The target is the ASC-1 homology (ASCH) domain-containing protein from Bittarella massiliensis.

Target sequence: MRRQLDINPKAFGNILNGSKEFELRLYDRETWDLQLGDEIVFTDFADRSRRLVVRVEGLLRYPTFRALFSDLDYGRCGPADSLEKKMAGIYQYYTPAQEDAAGVVAIKMRLLERL

Starting minibinder: MGLESQAENVIEVSGIDKNTPIEEIFEKVEKRIEEVWEFEKEFGQAKKTLEEVKEKVKEVFEKEKKKYEKGELTKKEFAKEFIKGVLIFLLVSQ

Here is the predicted structure of the unmutated complex.
């Protein structure tokens, strides 16, 4: 199944260069129906001509992002100077209340192609 | 993380709701966008000057306000479209 999602420009570039193995999202309506082997077409939301396709190779659920980073090295989720700075970036998109209500998912990706 | 989620985060963090006057929405969004800009600057990733960002905030606000005043947008849609337009400008990668 092929899914259409947008993604921030830095994350897009980090998928292309291989530094981002996992995309992190809330476990909510947007992500509930993802399955292993699904494909995602990501579009850079600030330059819609930039698109790529990944295959979902893992779906790892956690109650919080902090629990996620206890299991996964934050450096595999795109570059950051520290865990604190990684967390600060995530909270530009989500609140702790949303995190507590929904839980989180790490989507392990394999880059298939650039469109 | 997607644009819709980031725009909803700005609304939530800023305390914007159905009762927030339009002029107050401008001020709250401008303040939050400056915080996002400072975050980007701290990591050496700010592509725009603060002055360019503030000018863009005013430009997008007026554009979406006209649509709202014509009845083309609800207040919630106005706030989201205003924030999204500014985030696209602020976060452009190249």
């Amino acid at each position: 199944m092929r899914r259409q999602l947008d993604i921030n420009p830095k994350a897009f570039g980090n998928i292309l260069n291989g530094s981002k193995e996992f995309e992190l999202r809330l476990y909510d309506r947007e992500t509930w129906d993802l399955q292993l082997g699904d494909e995602i077409v990501f579009t850079d939301f600030a330059d819609r001509s930039r698109r790529l396709v990944v295959r979902v190779e893992g779906l790892l659920r956690y109650p919080t992002f902090r629990a996620l980073f206890s299991d996964l090295d934050y450096g595999r989720c795109g570059p950051a100077d520290s865990l604190e700075k990684k967390m600060a970036g995530i909270y530009q998109y989500y609140t702790p209340a949303q995190e507590d209500a929904a839980g989180v998912v790490a989507i392990k990706m394999r880059l298939l192609e650039r469109l | 993380m997607g644009l819709e989620s980031q725009a909803e985060n700005v609304i939530e963090v800023s305390g914007i709701d159905k009762n927030t006057p339009i002029e107050e929405i401008f001020e709250k969004v401008e303040k939050r966008i400056e915080e996002v800009w400072e975050f980007e600057k701290e990591f050496g990733q700010a592509k725009k000057t603060l002055e360019e960002v503030k000018e863009k905030v005013k430009e997008v606000f007026e554009k979406e306000k006209k649509k709202y005043e014509k009845g083309e947008l609800t207040k919630k849609e106005f706030a989201k479209e205003f924030i999204k337009g500014v985030l696209i400008f602020l976060l452009v990668s190249q």

All structures and binding effects here come from computation rather than measurement.

If you make Q6F, E40Y and L91M in this binder, predicted binding goes down sharply. In the starting sequence, our working design, Q6 on helix 1 hydrogen-bonds to and lies against target Y93, E40 on helix 2 grazes target K10, and L91 on helix 4 rests on target F45. The mutant cannot be placed reliably on the target, so there are no new contacts to inspect, and the blame can't be divided among the mutations.

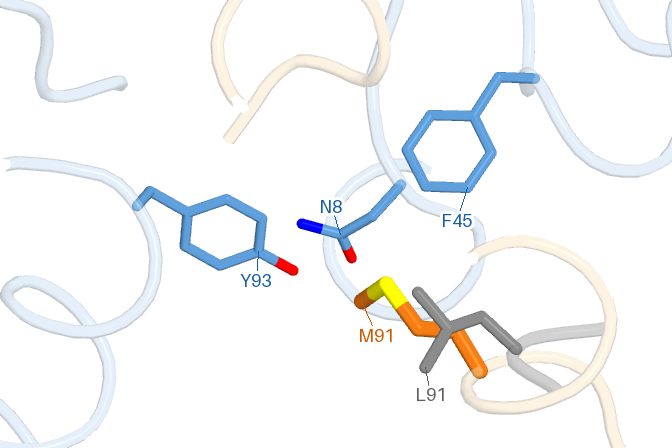
Binder L91M near target N8, F45 and Y93, with the old side chain gray, the new one orange and target residues blue. Here and below, any dashes link polar atoms that lie close in one sampled model; the text follows the consensus of the predictions, so the two can differ.

With R32W, the binder's modelled hold on the target loosens greatly. Binder R32, on helix 2, only brushes target Y91 and Q92, yet the mutant has no dependable binding position. Such light contacts don't explain so large a loss.

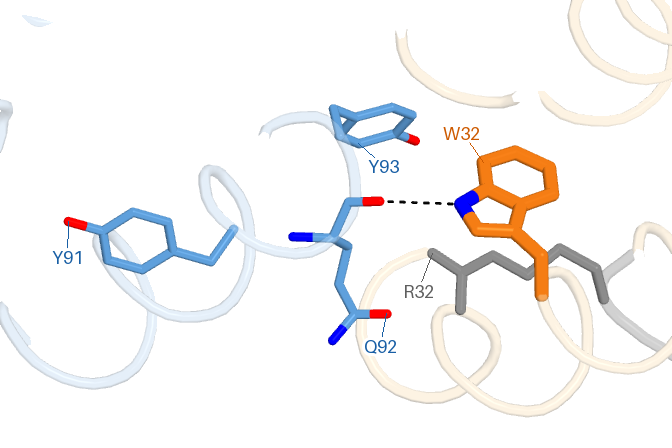
Binder R32W beside target Y91, Q92 and Y93.

The Q6E, E12D, R32K mutant is predicted to underperform the working design badly, with no clear way of docking. Binder Q6 loses the amide that hydrogen-bonds to target Y93, E12 on helix 1 shortens where it meets target T95, and position 32 stays positive. Charged glutamate cannot donate a hydrogen bond as glutamine can, which might matter, but these conservative-looking changes aren't separated here.

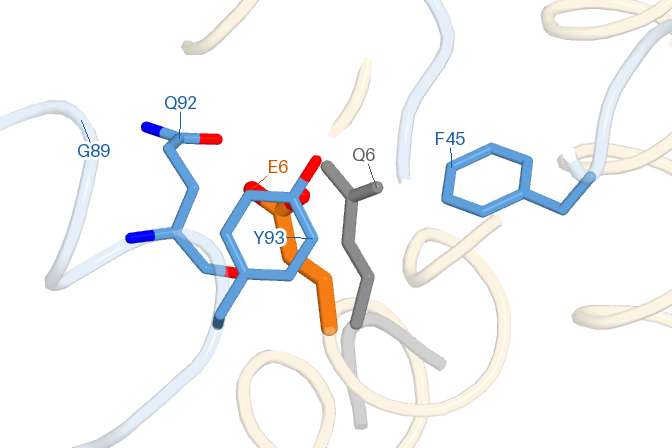
Binder Q6E overlaid on the working design's pose, with target F45, G89, Q92 and Y93.

If you combine M1F, L3F and L91M, computed binding falls steeply and the placement becomes uncertain. Binder M1 normally nestles among target L24, I90, Y93 and Y94, while its backbone hydrogen-bonds to target E23 and the backbone of target N8. Binder L3, on helix 1, leans on target F45 and makes a backbone hydrogen bond to target D6. Rigid rings may fit this closely held tip poorly, though L91M could also contribute.

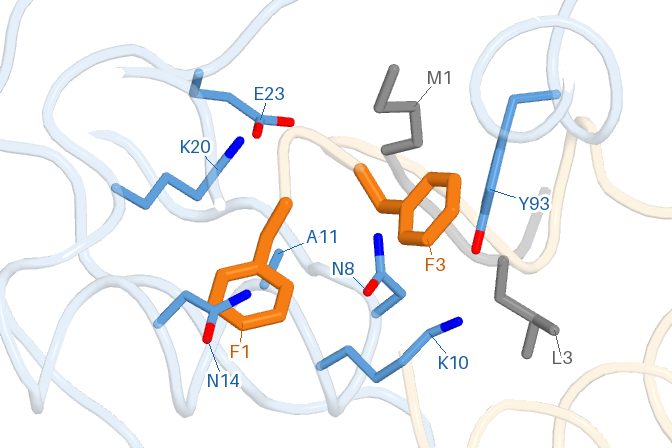
Binder M1F and L3F superimposed on the working design's pose, near target residues including N8, E23 and Y93.

With I88T, the predicted grip is much weaker, and no trustworthy complex emerges. Binder I88, on helix 4, sits against target A46. Threonine keeps the branched shape but is smaller and polar, so it probably covers the alanine's methyl group less well.

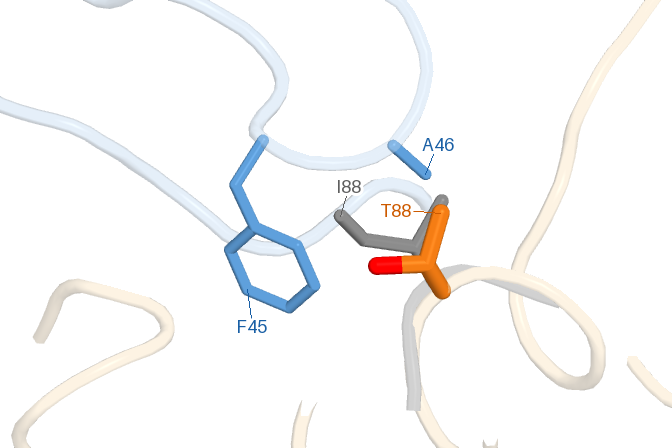
Binder I88T next to target F45 and A46.

The M1W, Q45D, S93Y mutant falls far short of the working design in predicted binding and finds no convincing position. Tryptophan adds bulk at the binder's tip. Aspartate shortens binder loop residue Q45, which hydrogen-bonds to and lies along target K10. Tyrosine enlarges binder S93, which only skims target P9, D44 and R50. Crowding and lost reach are both plausible causes.

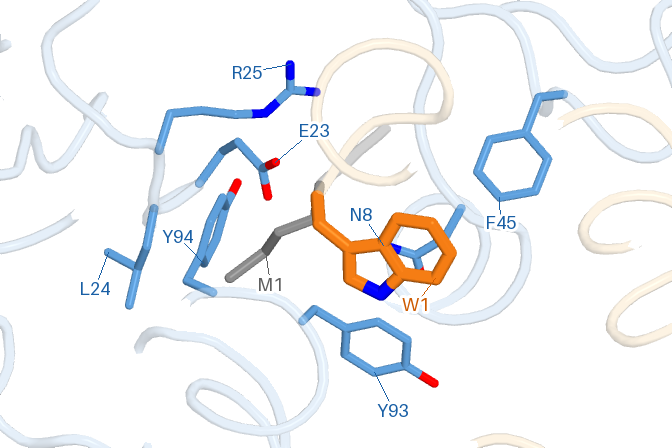
Binder M1W among target N8, E23, L24, R25, F45, Y93 and Y94.

Make L3F, S5N and F43R, and expected binding drops a long way, leaving the bound arrangement unresolved. Binder L3 contacts target F45, S5 lightly meets target Y93 and Y94, and F43 on helix 2 presses against target K85. An arginine beside that lysine could be repelled, although the helix 1 mutations may matter just as much.

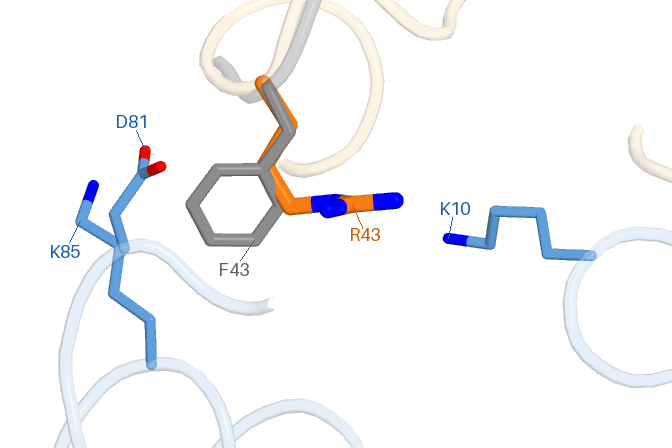
Binder F43R laid onto the working design's pose, with target K10, D81 and K85.

With L91M alone, the modelled hold loosens severely and the binder has no reliable placement. Branched leucine may fit against the ring of target F45 better than the more flexible methionine does. This mutation could therefore be enough to account for the earlier losses that include it, which leaves its companions in those mutants hard to judge.

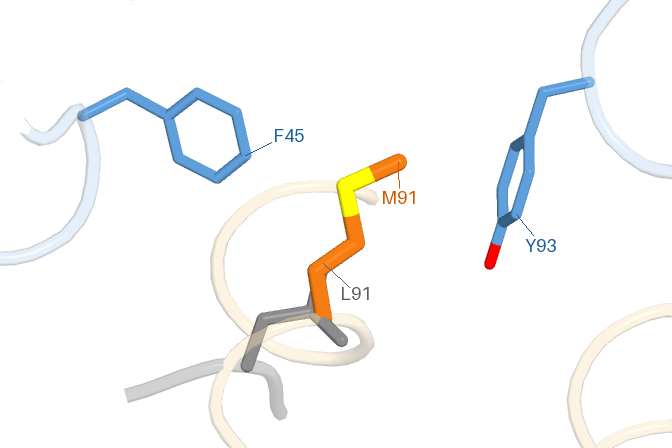
Binder L91M beside target F45 and Y93.

The L3F, Q6R, Q45D mutant's computed binding trails the working design by a wide margin. These binder positions ordinarily meet target F45, Y93 and K10, respectively. Aspartate should complement the lysine's charge, but any such benefit is invisible in this combination, and the complex is too uncertain to show new contacts.

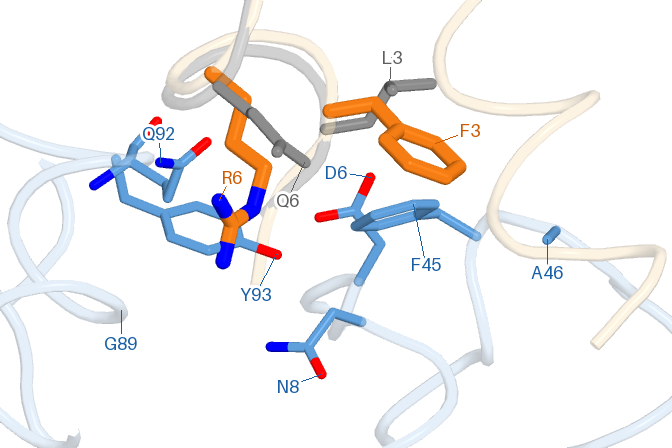
Binder Q6R and L3F overlaid on the working design's pose, near target residues including D6, F45, Q92 and Y93.

If you put R32L, V36Y and E42Q into helix 2, predicted binding plunges, with no settled docking position. Binder R32 and V36 make only glancing contact around target Q92, whereas binder E42 forms a salt bridge with target K85. Neutral glutamine cannot preserve that charge pair, making it a reasonable but unproven suspect.

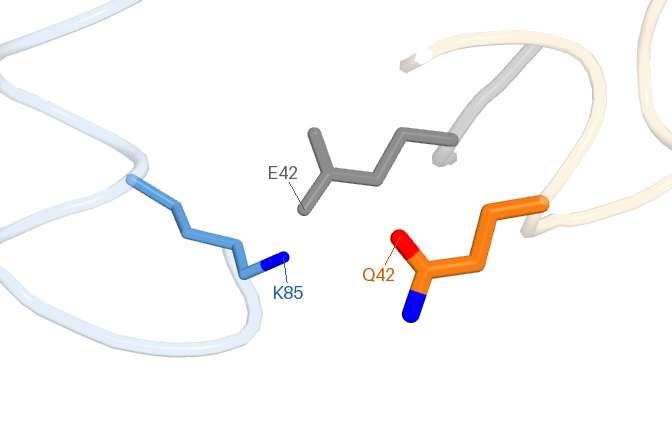
Binder E42Q superimposed on the working design's pose, beside target K85.

With E40S, the expected hold becomes far weaker and the binder's position is again doubtful. Binder E40 scarcely reaches target K10, so direct contact doesn't explain the result. Losing a negative charge near the lysine could matter, as could serine's lower preference for helices.

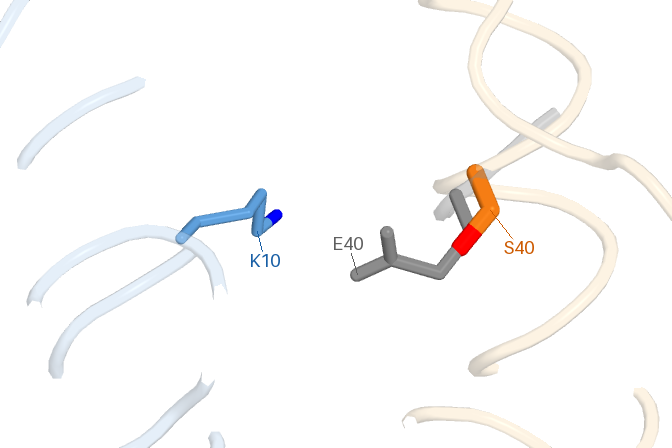
Binder E40S laid onto the working design's pose, near target K10.

The F43L, Q45E, L90M mutant outperforms the working design in predicted binding. Binder E45 still lies along target K10, and a salt bridge replaces the glutamine's hydrogen bond. Binder L43 keeps the contact that phenylalanine has with target K85, while position 90 on helix 4 has no consistent target contact before or after. Adding a complementary charge without sacrificing reach is an appealing explanation, but Q45E isn't tested alone. All three mutations go into the working design.

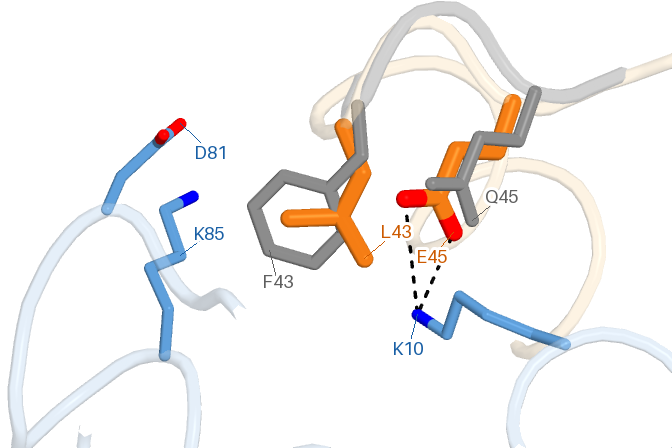
Binder F43L and Q45E with target K10, D81 and K85.

If you now add M1N, S5W and Q6I, modelled binding goes down heavily and no credible placement remains. Asparagine is shorter and more polar than binder M1, so it probably suits the pocket around target L24 and I90 poorly. Meanwhile, binder position 5 gains a large ring near target Y93 and Y94, and isoleucine at position 6 cannot make the side-chain hydrogen bond to target Y93. Any of these could hurt.

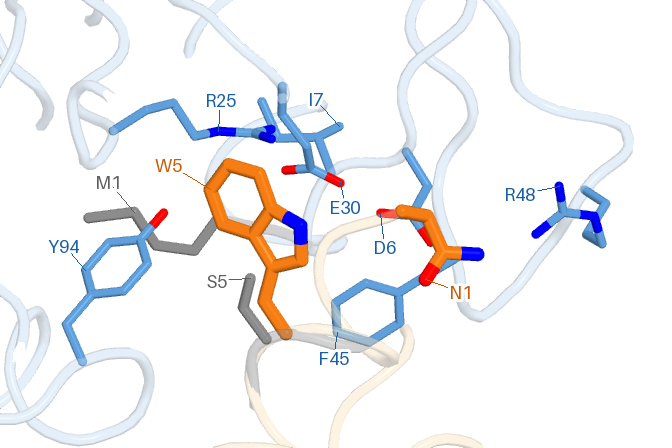
Binder M1N and S5W overlaid on the working design's pose, near target residues including D6, I7, R25 and Y94.

With L3K, the predicted hold slackens drastically, and the complex is poorly defined. Binder L3 hydrogen-bonds to target D6 through its backbone, which lysine could do too. The likelier problem is replacing a hydrophobic side chain against target F45 with a charged one, even with an aspartate nearby.

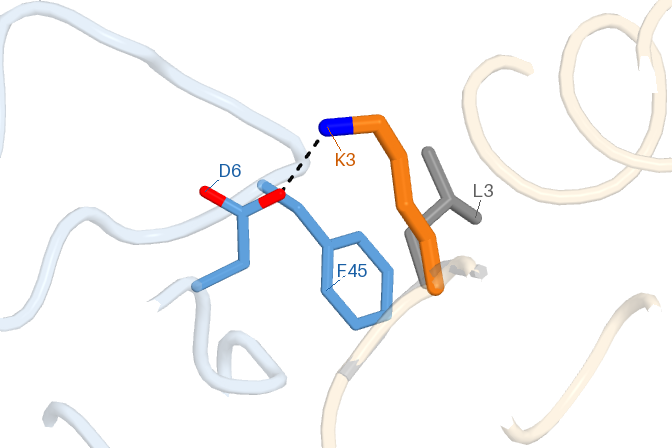
Binder L3K beside target D6 and F45.

The Q6F mutant's computed binding far outperforms the working design, and the mutation is carried forward. Binder F6 gives up the hydrogen bond to target Y93 but lies against both Y93 and its neighbor Q92. A broad ring apparently gains more by covering this surface than the amide does from its hydrogen bond, for which water competes. Q6F also appears in the first mutant, but there it comes with E40Y and the damaging L91M, on the starting sequence. A losing combination can contain a useful mutation.

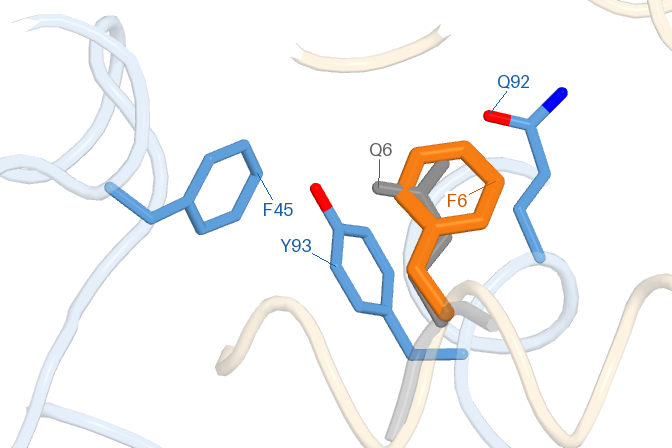
Binder Q6F with target F45, Q92 and Y93.

If you make M1F, L91M and V92S on this new background, predicted binding goes down. Binder F1 retains the backbone pairing with target N8 and contacts target N8, F45, Y93 and Y94, but loses target L24, I90 and the hydrogen bond to E23. Binder M91 adds target Y93 to the leucine's contacts with target P9 and F45, while S92, in the end loop, hardly reaches target A46, where valine sits snugly.

Elsewhere, binder F6 and N9 lose contact with target Q92, and N9 loses its hydrogen bond to the backbone of target Y91. Binder R32 and E40 gain hydrogen bonds to the target's Q92 backbone and Y93, respectively, and binder L87 meets target F45, but these gains apparently don't compensate.

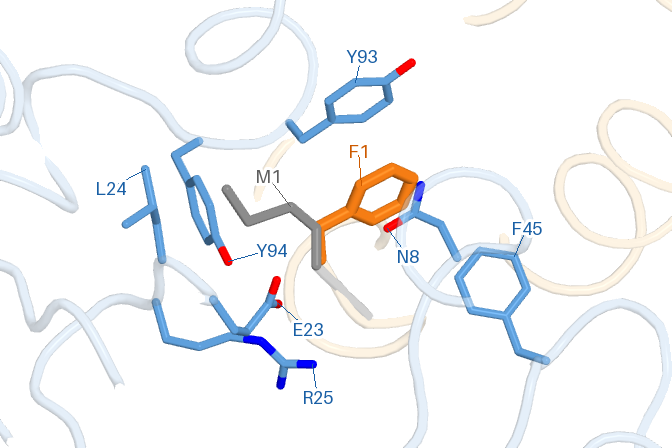
Binder M1F among target N8, E23, L24, R25, F45, Y93 and Y94.

With M1F, V36I and E40Y, the modelled hold loosens greatly. Binder F1 keeps backbone hydrogen bonds to target N8 and E23 but loses target L24, I90 and Y94. Binder I36 only grazes target Q92, which V36 contacts well in the working design, and binder Y40 gains a hydrogen bond to target Y93. Binder N9 also lets go of target Y91 and Q92, and the salt bridge from binder E42 to target K85 disappears, suggesting that the disturbance spreads beyond the mutated sites.

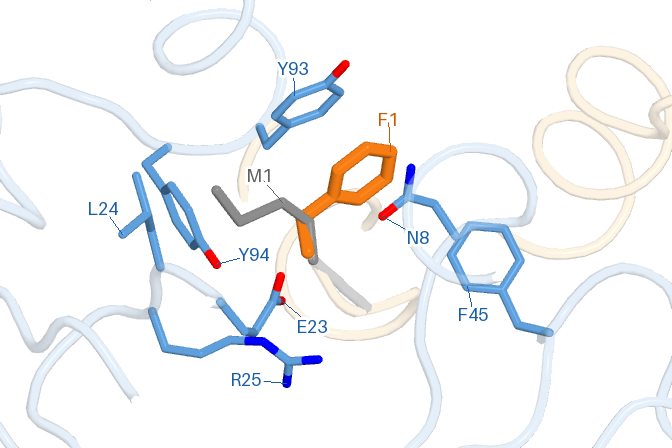
Binder M1F in this mutant, with target residues including N8, E23, L24 and Y93.

The M1F mutant, with nothing else changed, greatly underperforms the working design in predicted binding. The ring contacts target N8, F45, Y93 and Y94, but misses target L24 and I90, and the hydrogen bond to target E23 is gone. Binder F6 and N9 again lose target Q92, and N9 loses its bond to target Y91, even as binder R32 and L87 pick up target Q92 and F45. Slender methionine seems to reach where a rigid ring cannot, with consequences along helix 1. The loss is milder when L91M and V92S accompany M1F, so those mutations may partly offset it.

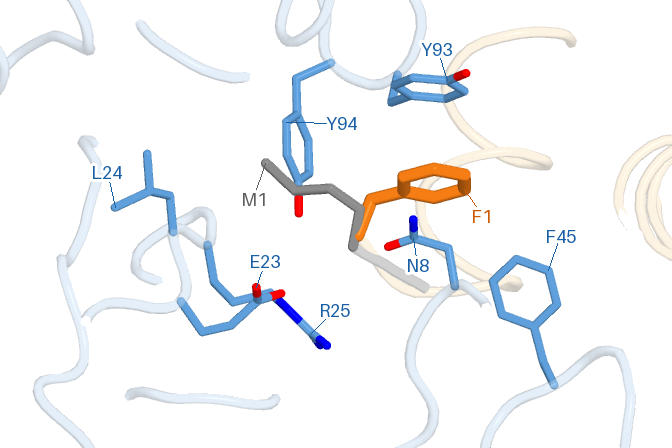
Binder M1F alone, near target residues including N8, L24, F45 and Y94.

The best design overall carries Q6F, F43L, Q45E and L90M. It is predicted to bind far better than the start, with a confidently modelled interface.

Final sequence: MGLESFAENVIEVSGIDKNTPIEEIFEKVEKRIEEVWEFEKELGEAKKTLEEVKEKVKEVFEKEKKKYEKGELTKKEFAKEFIKGVLIFMLVSQ

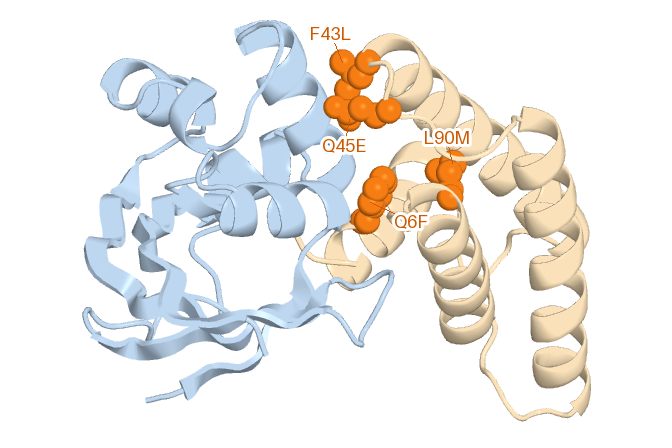
The whole final complex, with the target pale blue, the binder pale orange and side chains that differ from the start as orange spheres.

For this target, the predictions favor a binder with methionine at position 1, reaching target L24, I90, Y93 and Y94 while its backbone bonds to target N8 and E23. Along helix 1, they favor leucine at 3 against target F45, phenylalanine at 6 across target Q92 and Y93, and an arrangement that keeps binder N9 bonded to the backbone of target Y91. Q6F is the only improvement traced to an individual mutation.

Around that core, the favored design pairs binder E42 and E45 with target K85 and K10, and retains binder R32 and E40 despite their light contacts. Hydrophobic side chains supply the rest: binder V36, F39 and L43 follow the target helix from K85 to Q92, while binder I88, L91 and V92 cover target P9, F45 and A46.

The predictions argue against phenylalanine at binder position 1, lysine at 3 and, at least on the starting sequence, tryptophan at 32, serine at 40, threonine at 88 and methionine at 91. Mutations that lose only in combination remain open questions.